Antibody Fv designs against IacB

Target, the IacB protein: MHRVLFCIGINQNFMNATAEEGKQVWQAFSQMMQGIDELPGVTILGIMDDDRIMVGPSATAPWTAYIMADVPDYEAVVTACNFFRTIPVGDGTYKLWKYARVEARIGRELVVPE

Starting Fv, with each chain numbered sequentially: VH: EVQLVESGGGLVQPGGSLRLSCAASGYTFRIEDLNWVRQAPGKGLEWVGWINPILKIKTYAADFKRRFTFSLDTSKSTAYLQMNSLRAEDTAVYYCAKESDSFDVDLFYIDVWGQGTLVTVSS VL: DIQLTQSPSSLSASVGDRVTITCSASQDIDQYLNWYQQKPGKAPKVLIYFASKLQSGVPSRFSGSGSGTDFTLTISSLQPEDFATYYCQQDFFADRTFGQGTKVEIK

Backbone model:
Amino acid sequence: MHRVLFCIGINQNFMNATAEEGKQVWQAFSQMMQGIDELPGVTILGIMDDDRIMVGPSATAPWTAYIMADVPDYEAVVTACNFFRTIPVGDGTYKLWKYARVEARIGRELVVPE
Amino acid sequence: EVQLVESGGGLVQPGGSLRLSCAASGYTFRIEDLNWVRQAPGKGLEWVGWINPILKIKTYAADFKRRFTFSLDTSKSTAYLQMNSLRAEDTAVYYCAKESDSFDVDLFYIDVWGQGTLVTVSS
Amino acid sequence: DIQLTQSPSSLSASVGDRVTITCSASQDIDQYLNWYQQKPGKAPKVLIYFASKLQSGVPSRFSGSGSGTDFTLTISSLQPEDFATYYCQQDFFADRTFGQGTKVEIK
């Protein structure tokens, strides 16, 4: 069992999307979230959109959304990320990865010493 | 070692139906897309579509979505291609083929192919 | 729908020749192009993925290049086992398309 942080960044294709295209991207994102939740042995612990404000050093990272989950094996992590390459958007001309990218941080529960 | 073995091909009359099987060994269907690809005698490769076992999404190339249906039996590690209303132009070797399982999520390619099963549709 | 056009459709070459096959996409597909080799009576096998990455076990005489719409497969010094049909295949769009193939024959 691994503690995983899926880091998701939207790109310029999403930023330039029409309202209708954006709606279709959100539908595909919803399918991706459902796919992760339905992976055998996966438990989603939390999801976050970082659209409020940054406090701290002004280091820049491409990520804007985060999914924390417990995941049973590395293959499940790869599968979850590959949903971005599998799920069609709208009429199926493009897949979700056209609009967003994903990386995974694979680790374990942080245990703070007493 | 991952292996895919197609079966169920044979001679069928036009208008008939046939179900192809794709048995997997050395892995269980869990995460990778399973592709169906066909090749008419002396012709090139033609993608028929794929099924994702987790998402339950089935994507068919436009020419096949009305007559062909994909399914999975995960307990038997077997995928199926149901073909209906068969025509002479459906005569081909049919391959099932597994998507890559690379940790590099930007890389999709078909890495394991079966040996194919011949479907002949003739009057 | 996206089309992949390979050129040439066939070629004749001698052992030791440098062989170049092109694949042109009807739309920008970035680097999401794969190359497969198929010998008569056999299933295809992948040679190159992501335009230029060599699959494990594939000899280094094979190389791929390109991005956007124009892609090239090169065999630097043709060997007897390289006489086969080569296919490009895109994975940018949901419909995965193959090129029509390029047959490489002995001269």

All structures here were modeled, so every effect on binding is a prediction rather than a measurement.

Design 1. Light-chain Y32Q and F92I replaced two aromatics: Tyr32 lay against the target's Arg85 and Trp97, and Phe92 against its Tyr94 and Trp97. The pair appeared to impair predicted binding relative to the parent, the best design so far. No reliable pose emerged, though losing both rings beside Trp97 was a plausible cause.

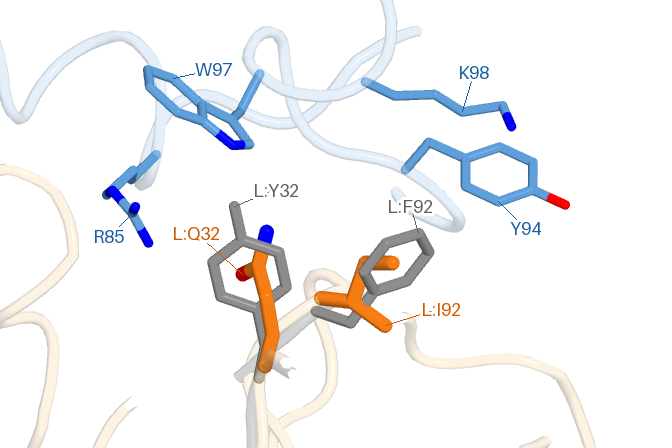
Light-chain Y32Q and F92I near target Arg85, Tyr94 and Trp97, with old side chains gray, new ones orange and target residues blue. Dashes in these pictures mark polar contacts in a single prediction; the description keeps to bonds found in a majority of the models.

Design 2. Heavy-chain S102F changed a serine that grazed target Val78, while light-chain F92K replaced the ring against target Tyr94 and Trp97. Should the Fv carry both, the model indicated, its affinity would fall. The complex could not be placed with confidence, leaving the cause open.

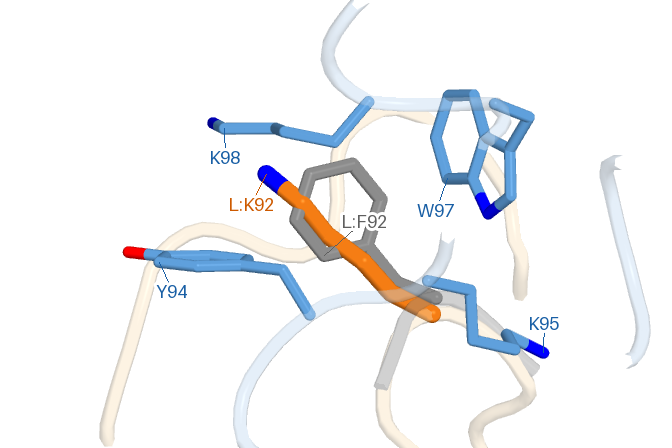
Light-chain F92K, laid onto the parent's pose, near target Tyr94, Lys95, Trp97 and Lys98.

Design 3. Heavy-chain D101F replaced a CDR-H3 aspartate close to the target's similarly charged Glu75. This swap yielded a far tighter predicted binder, which became the parent. Phe101 packed against target Glu75 and Val78, probably trading repulsion for nonpolar contact with a helix. Light-chain Asp30 also gained a salt bridge to target Arg101, and light-chain Tyr32 hydrogen-bonded to and rested against that arginine.

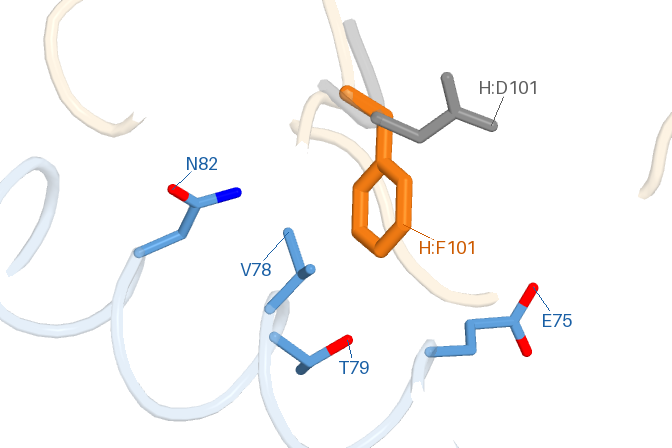
Heavy-chain D101F near target Glu75, Val78, Thr79 and Asn82.

Design 4. Heavy-chain F103P and F108N removed rings that met the target at Tyr74 and Val78, and at Asn82 and Arg85, respectively. With both, computed binding came out much weaker than the parent's. Pro103 only brushed target Val78, and Asn108 hydrogen-bonded to target Asn82, apparently poor compensation for the lost packing. Heavy-chain Val105 also lost its backbone hydrogen bond to target Arg85.

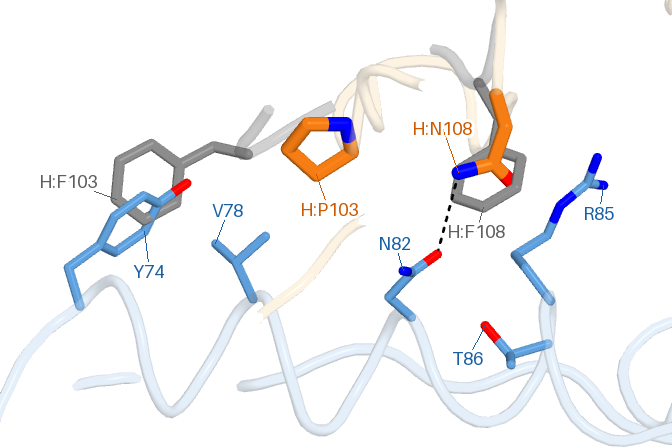
Heavy-chain F103P and F108N near target Tyr74, Val78, Asn82 and Arg85.

Design 5. Heavy-chain D106F changed an aspartate that made only marginal contact with target Arg85. According to the prediction, this variant bound far worse than the parent. It had no dependable pose, and so faint a contact did not explain the loss. The aspartate may have supported the loop's shape or complemented the nearby positive charge.

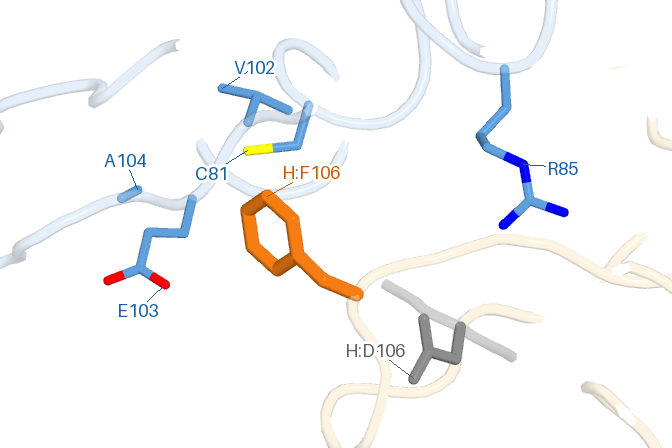
Heavy-chain D106F, laid onto the parent's pose, near target Cys81, Arg85 and Val102.

Design 6. Light-chain A94G altered a CDR-L3 residue that shared a backbone-to-backbone hydrogen bond with target Thr93. For this variant, expected binding was much weaker than the parent's. Gly94 merely skimmed target Thr93, Tyr94 and Lys95, while light-chain Phe93 formed a backbone bond to Lys95 and the contacts with target Arg101 disappeared. Glycine's flexibility may have let the loop settle into a poorer position.

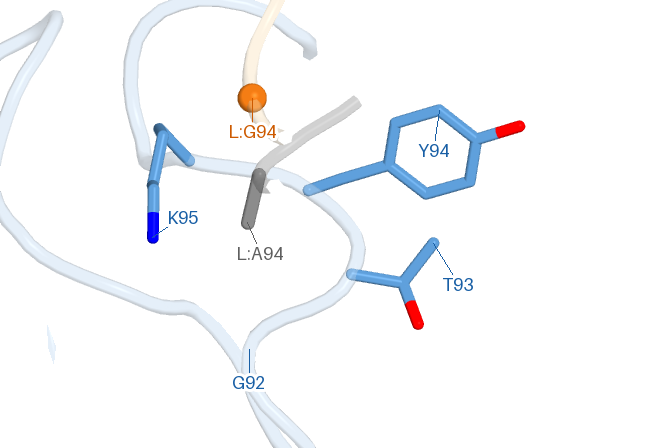
Light-chain A94G near target Gly92, Thr93, Tyr94 and Lys95.

Design 7. Heavy-chain L55M and I57R changed two CDR-H2 residues: Leu55 touched target Phe83 and Ile87, and Ile57 touched target Ile87 and Pro88. Together they appeared to impair modeled binding severely. Met55 met target Gly35 and Phe83, Arg57 kept only Ile87, and heavy-chain Ile54 lost contact with Phe83. This nonpolar patch may have suited compact, branched side chains better, though neither swap was tested alone.

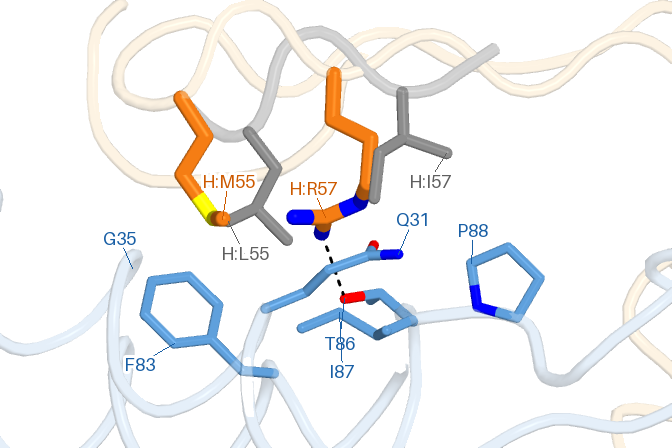
Heavy-chain L55M and I57R near target Gly35, Phe83, Ile87 and Pro88.

Design 8. Heavy-chain F108W enlarged the ring against target Asn82 and Arg85, and light-chain F92M replaced the one now against target Tyr94 and Lys98. Should the Fv carry this pair, its affinity was predicted to drop. Trp108 kept the same partners, but Met92 retained only Lys98, and contacts with target Arg101 were lost. All three replacements of light-chain Phe92 accompanied predicted losses, suggesting that its ring mattered, although each came with another swap.

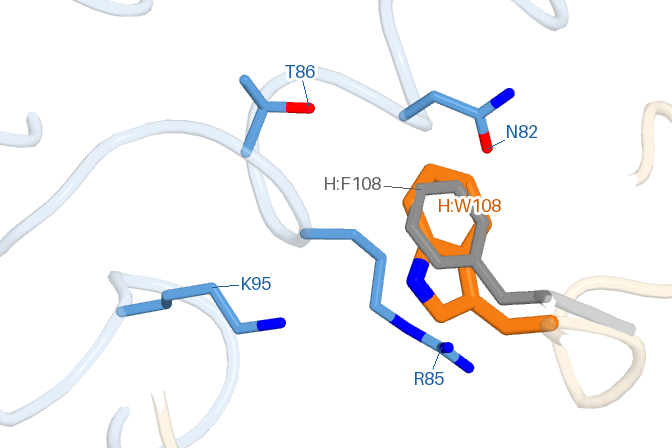
Heavy-chain F108W near target Asn82, Arg85, Thr86 and Lys95.

Design 9. Heavy-chain F103P, this time alone, removed the ring lying against target Tyr74 and Val78. Applied to the parent, it yielded a far looser computed binder, with no trustworthy pose. Proline probably both gave up packing and constrained the loop. This swap could have accounted for the decline in design 4, so the effect of heavy-chain F108N remained unknown.

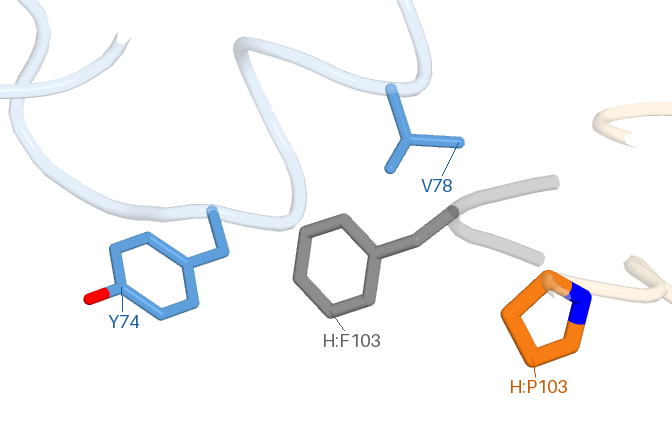
Heavy-chain F103P near target Tyr74 and Val78.

Design 10. Heavy-chain I31Y and I54H replaced isoleucines that touched target Glu75, and target Leu39 and Phe83, respectively. With these swaps, predicted binding came out stronger than the parent's, and both were carried forward. Tyr31 spread across target Leu39, Glu75, Ala76 and Thr79, with a backbone hydrogen bond to Thr79. His54 kept the old partners, added target Gly35 and Glu38, and hydrogen-bonded to the Gly35 backbone. Polar rings seemed to suit this mixed surface, though the credit could not be divided. Contacts with target Arg101 were lost here too, so they were apparently dispensable.

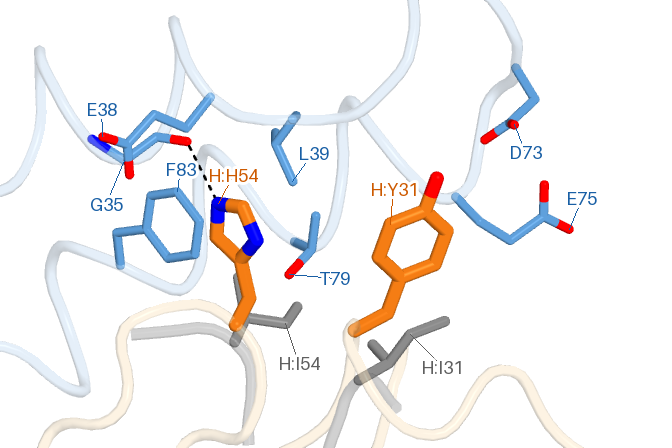
Heavy-chain I31Y and I54H near target Gly35, Glu38, Leu39, Glu75, Thr79 and Phe83.

Design 11. Heavy-chain Y31W enlarged the ring spanning target Leu39, Glu75, Ala76 and Thr79, while heavy-chain L55S shortened the side chain on target Phe83 and Ile87. By the prediction, this variant bound much worse than the parent. Its pose was uncertain. Tryptophan may have crowded its site, or serine may have left the nonpolar patch uncovered.

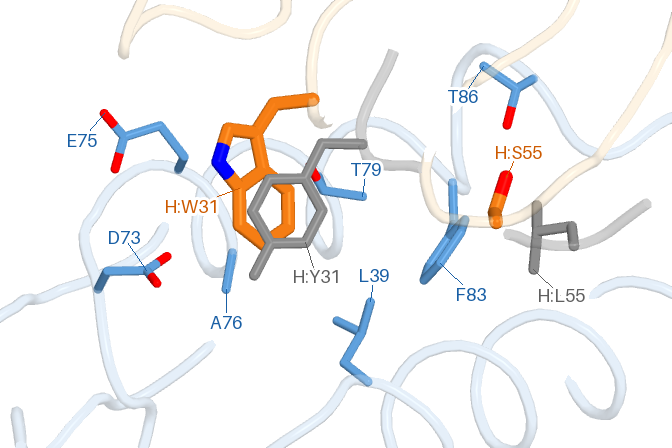
Heavy-chain Y31W and L55S near target Leu39, Glu75, Thr79 and Phe83.

Design 12. Heavy-chain S102D changed the serine at the edge of target Val78. Heavy-chain V105L lengthened a residue that touched target Trp97 and made a backbone hydrogen bond to target Arg85. For this pair, expected binding fell far below the parent's. No convincing pose was obtained, but the added charge or bulk may have disturbed the fit of CDR-H3.

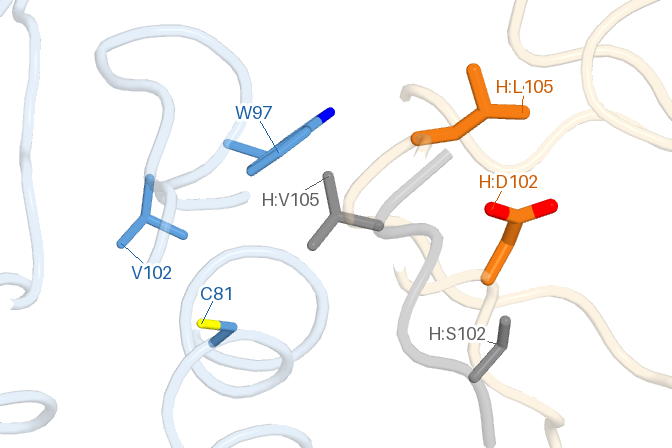
Heavy-chain S102D and V105L, laid onto the parent's pose, near target Cys81, Trp97 and Val102.

Design 13. Heavy-chain D33N neutralized an aspartate that packed against and hydrogen-bonded to target Thr86. Heavy-chain F101L trimmed the residue covering target Glu75, Val78 and Thr79. The pair appeared to improve modeled binding and gave the new parent. Asn33 kept the hydrogen bond, Leu101 kept all three partners, and heavy-chain Tyr31 gained a hydrogen bond to target Asp73. Position 101 evidently needed no ring, and shedding a charge at 33 may have eased burial, but neither swap was isolated.

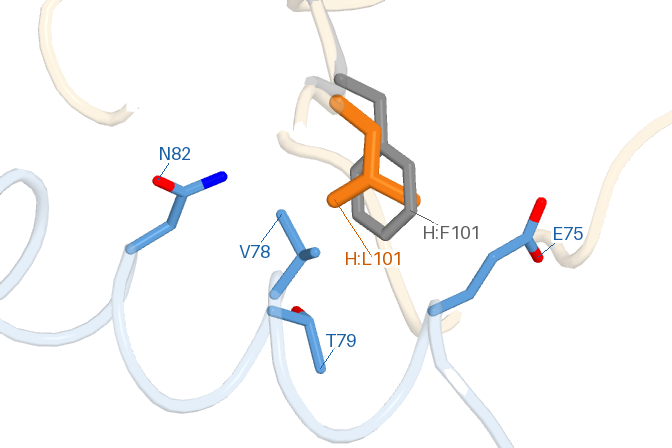
Heavy-chain F101L near target Glu75, Val78, Thr79 and Asn82.

Design 14. Heavy-chain L101I moved the branch point of the side chain on target Glu75, Val78 and Thr79. Light-chain Y32R replaced a tyrosine that lay against target Arg85 and Trp97 and hydrogen-bonded to the latter. Should the Fv carry both, its predicted affinity would fall sharply. Ile101 packed only against target Asn82, and Arg32 still touched Trp97 but put positive charge beside Arg85. Heavy-chain Glu32 also came close to target Glu75, and heavy-chain Tyr31 lost both hydrogen bonds. Repulsion, altered shape or both could have displaced the loops.

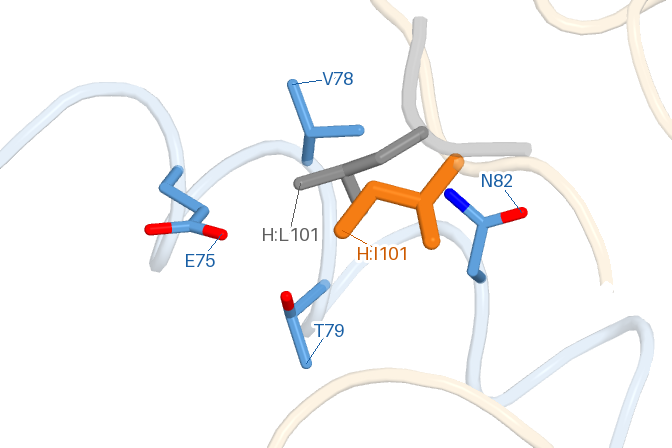
Heavy-chain L101I near target Glu75, Val78, Thr79 and Asn82.

Design 13 was the best overall, with a confidently modeled interface and far stronger predicted binding than the start. It carried heavy-chain I31Y, D33N, I54H and D101L with an unchanged light chain.

Final Fv: VH: EVQLVESGGGLVQPGGSLRLSCAASGYTFRYENLNWVRQAPGKGLEWVGWINPHLKIKTYAADFKRRFTFSLDTSKSTAYLQMNSLRAEDTAVYYCAKESLSFDVDLFYIDVWGQGTLVTVSS VL: DIQLTQSPSSLSASVGDRVTITCSASQDIDQYLNWYQQKPGKAPKVLIYFASKLQSGVPSRFSGSGSGTDFTLTISSLQPEDFATYYCQQDFFADRTFGQGTKVEIK

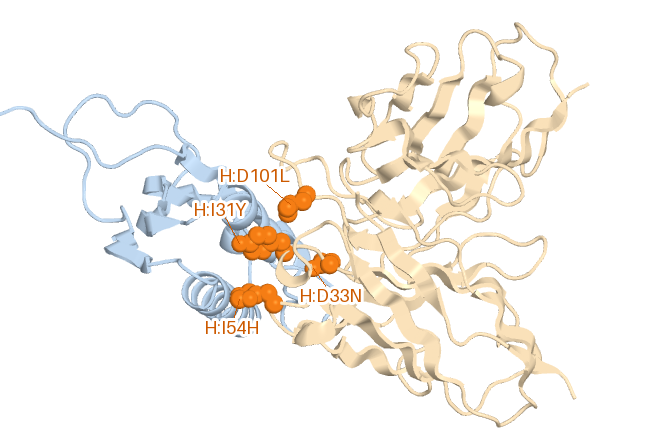
The final complex, with the target pale blue, the binder pale orange and side chains that differ from the start as orange spheres.

Along the target helix running from Tyr74 to Thr86, the predictions favored uncharged heavy-chain residues: Leu or Phe at 101, Phe at 103 and 108, Tyr at 31, and a hydrogen-bonding Asn at 33. They favored heavy-chain His54 beside target Gly35 and Phe83, and branched nonpolar residues at heavy-chain 55 and 57 over target Phe83, Ile87 and Pro88. From target Arg85 to Lys98, the best design kept aromatics at light-chain 32, 92 and 93, salt bridges from light-chain Asp91 to target Arg85 and Lys95, and backbone bonds from light-chain Ala94 and heavy-chain Val105.

The predictions disfavored acid beside target Glu75 and, less certainly, positive charge beside target Arg85. They also argued against proline at heavy-chain 103, phenylalanine at heavy-chain 106 and glycine at light-chain 94. Those three were tested singly, whereas preferences drawn from paired swaps or untouched positions remained tentative.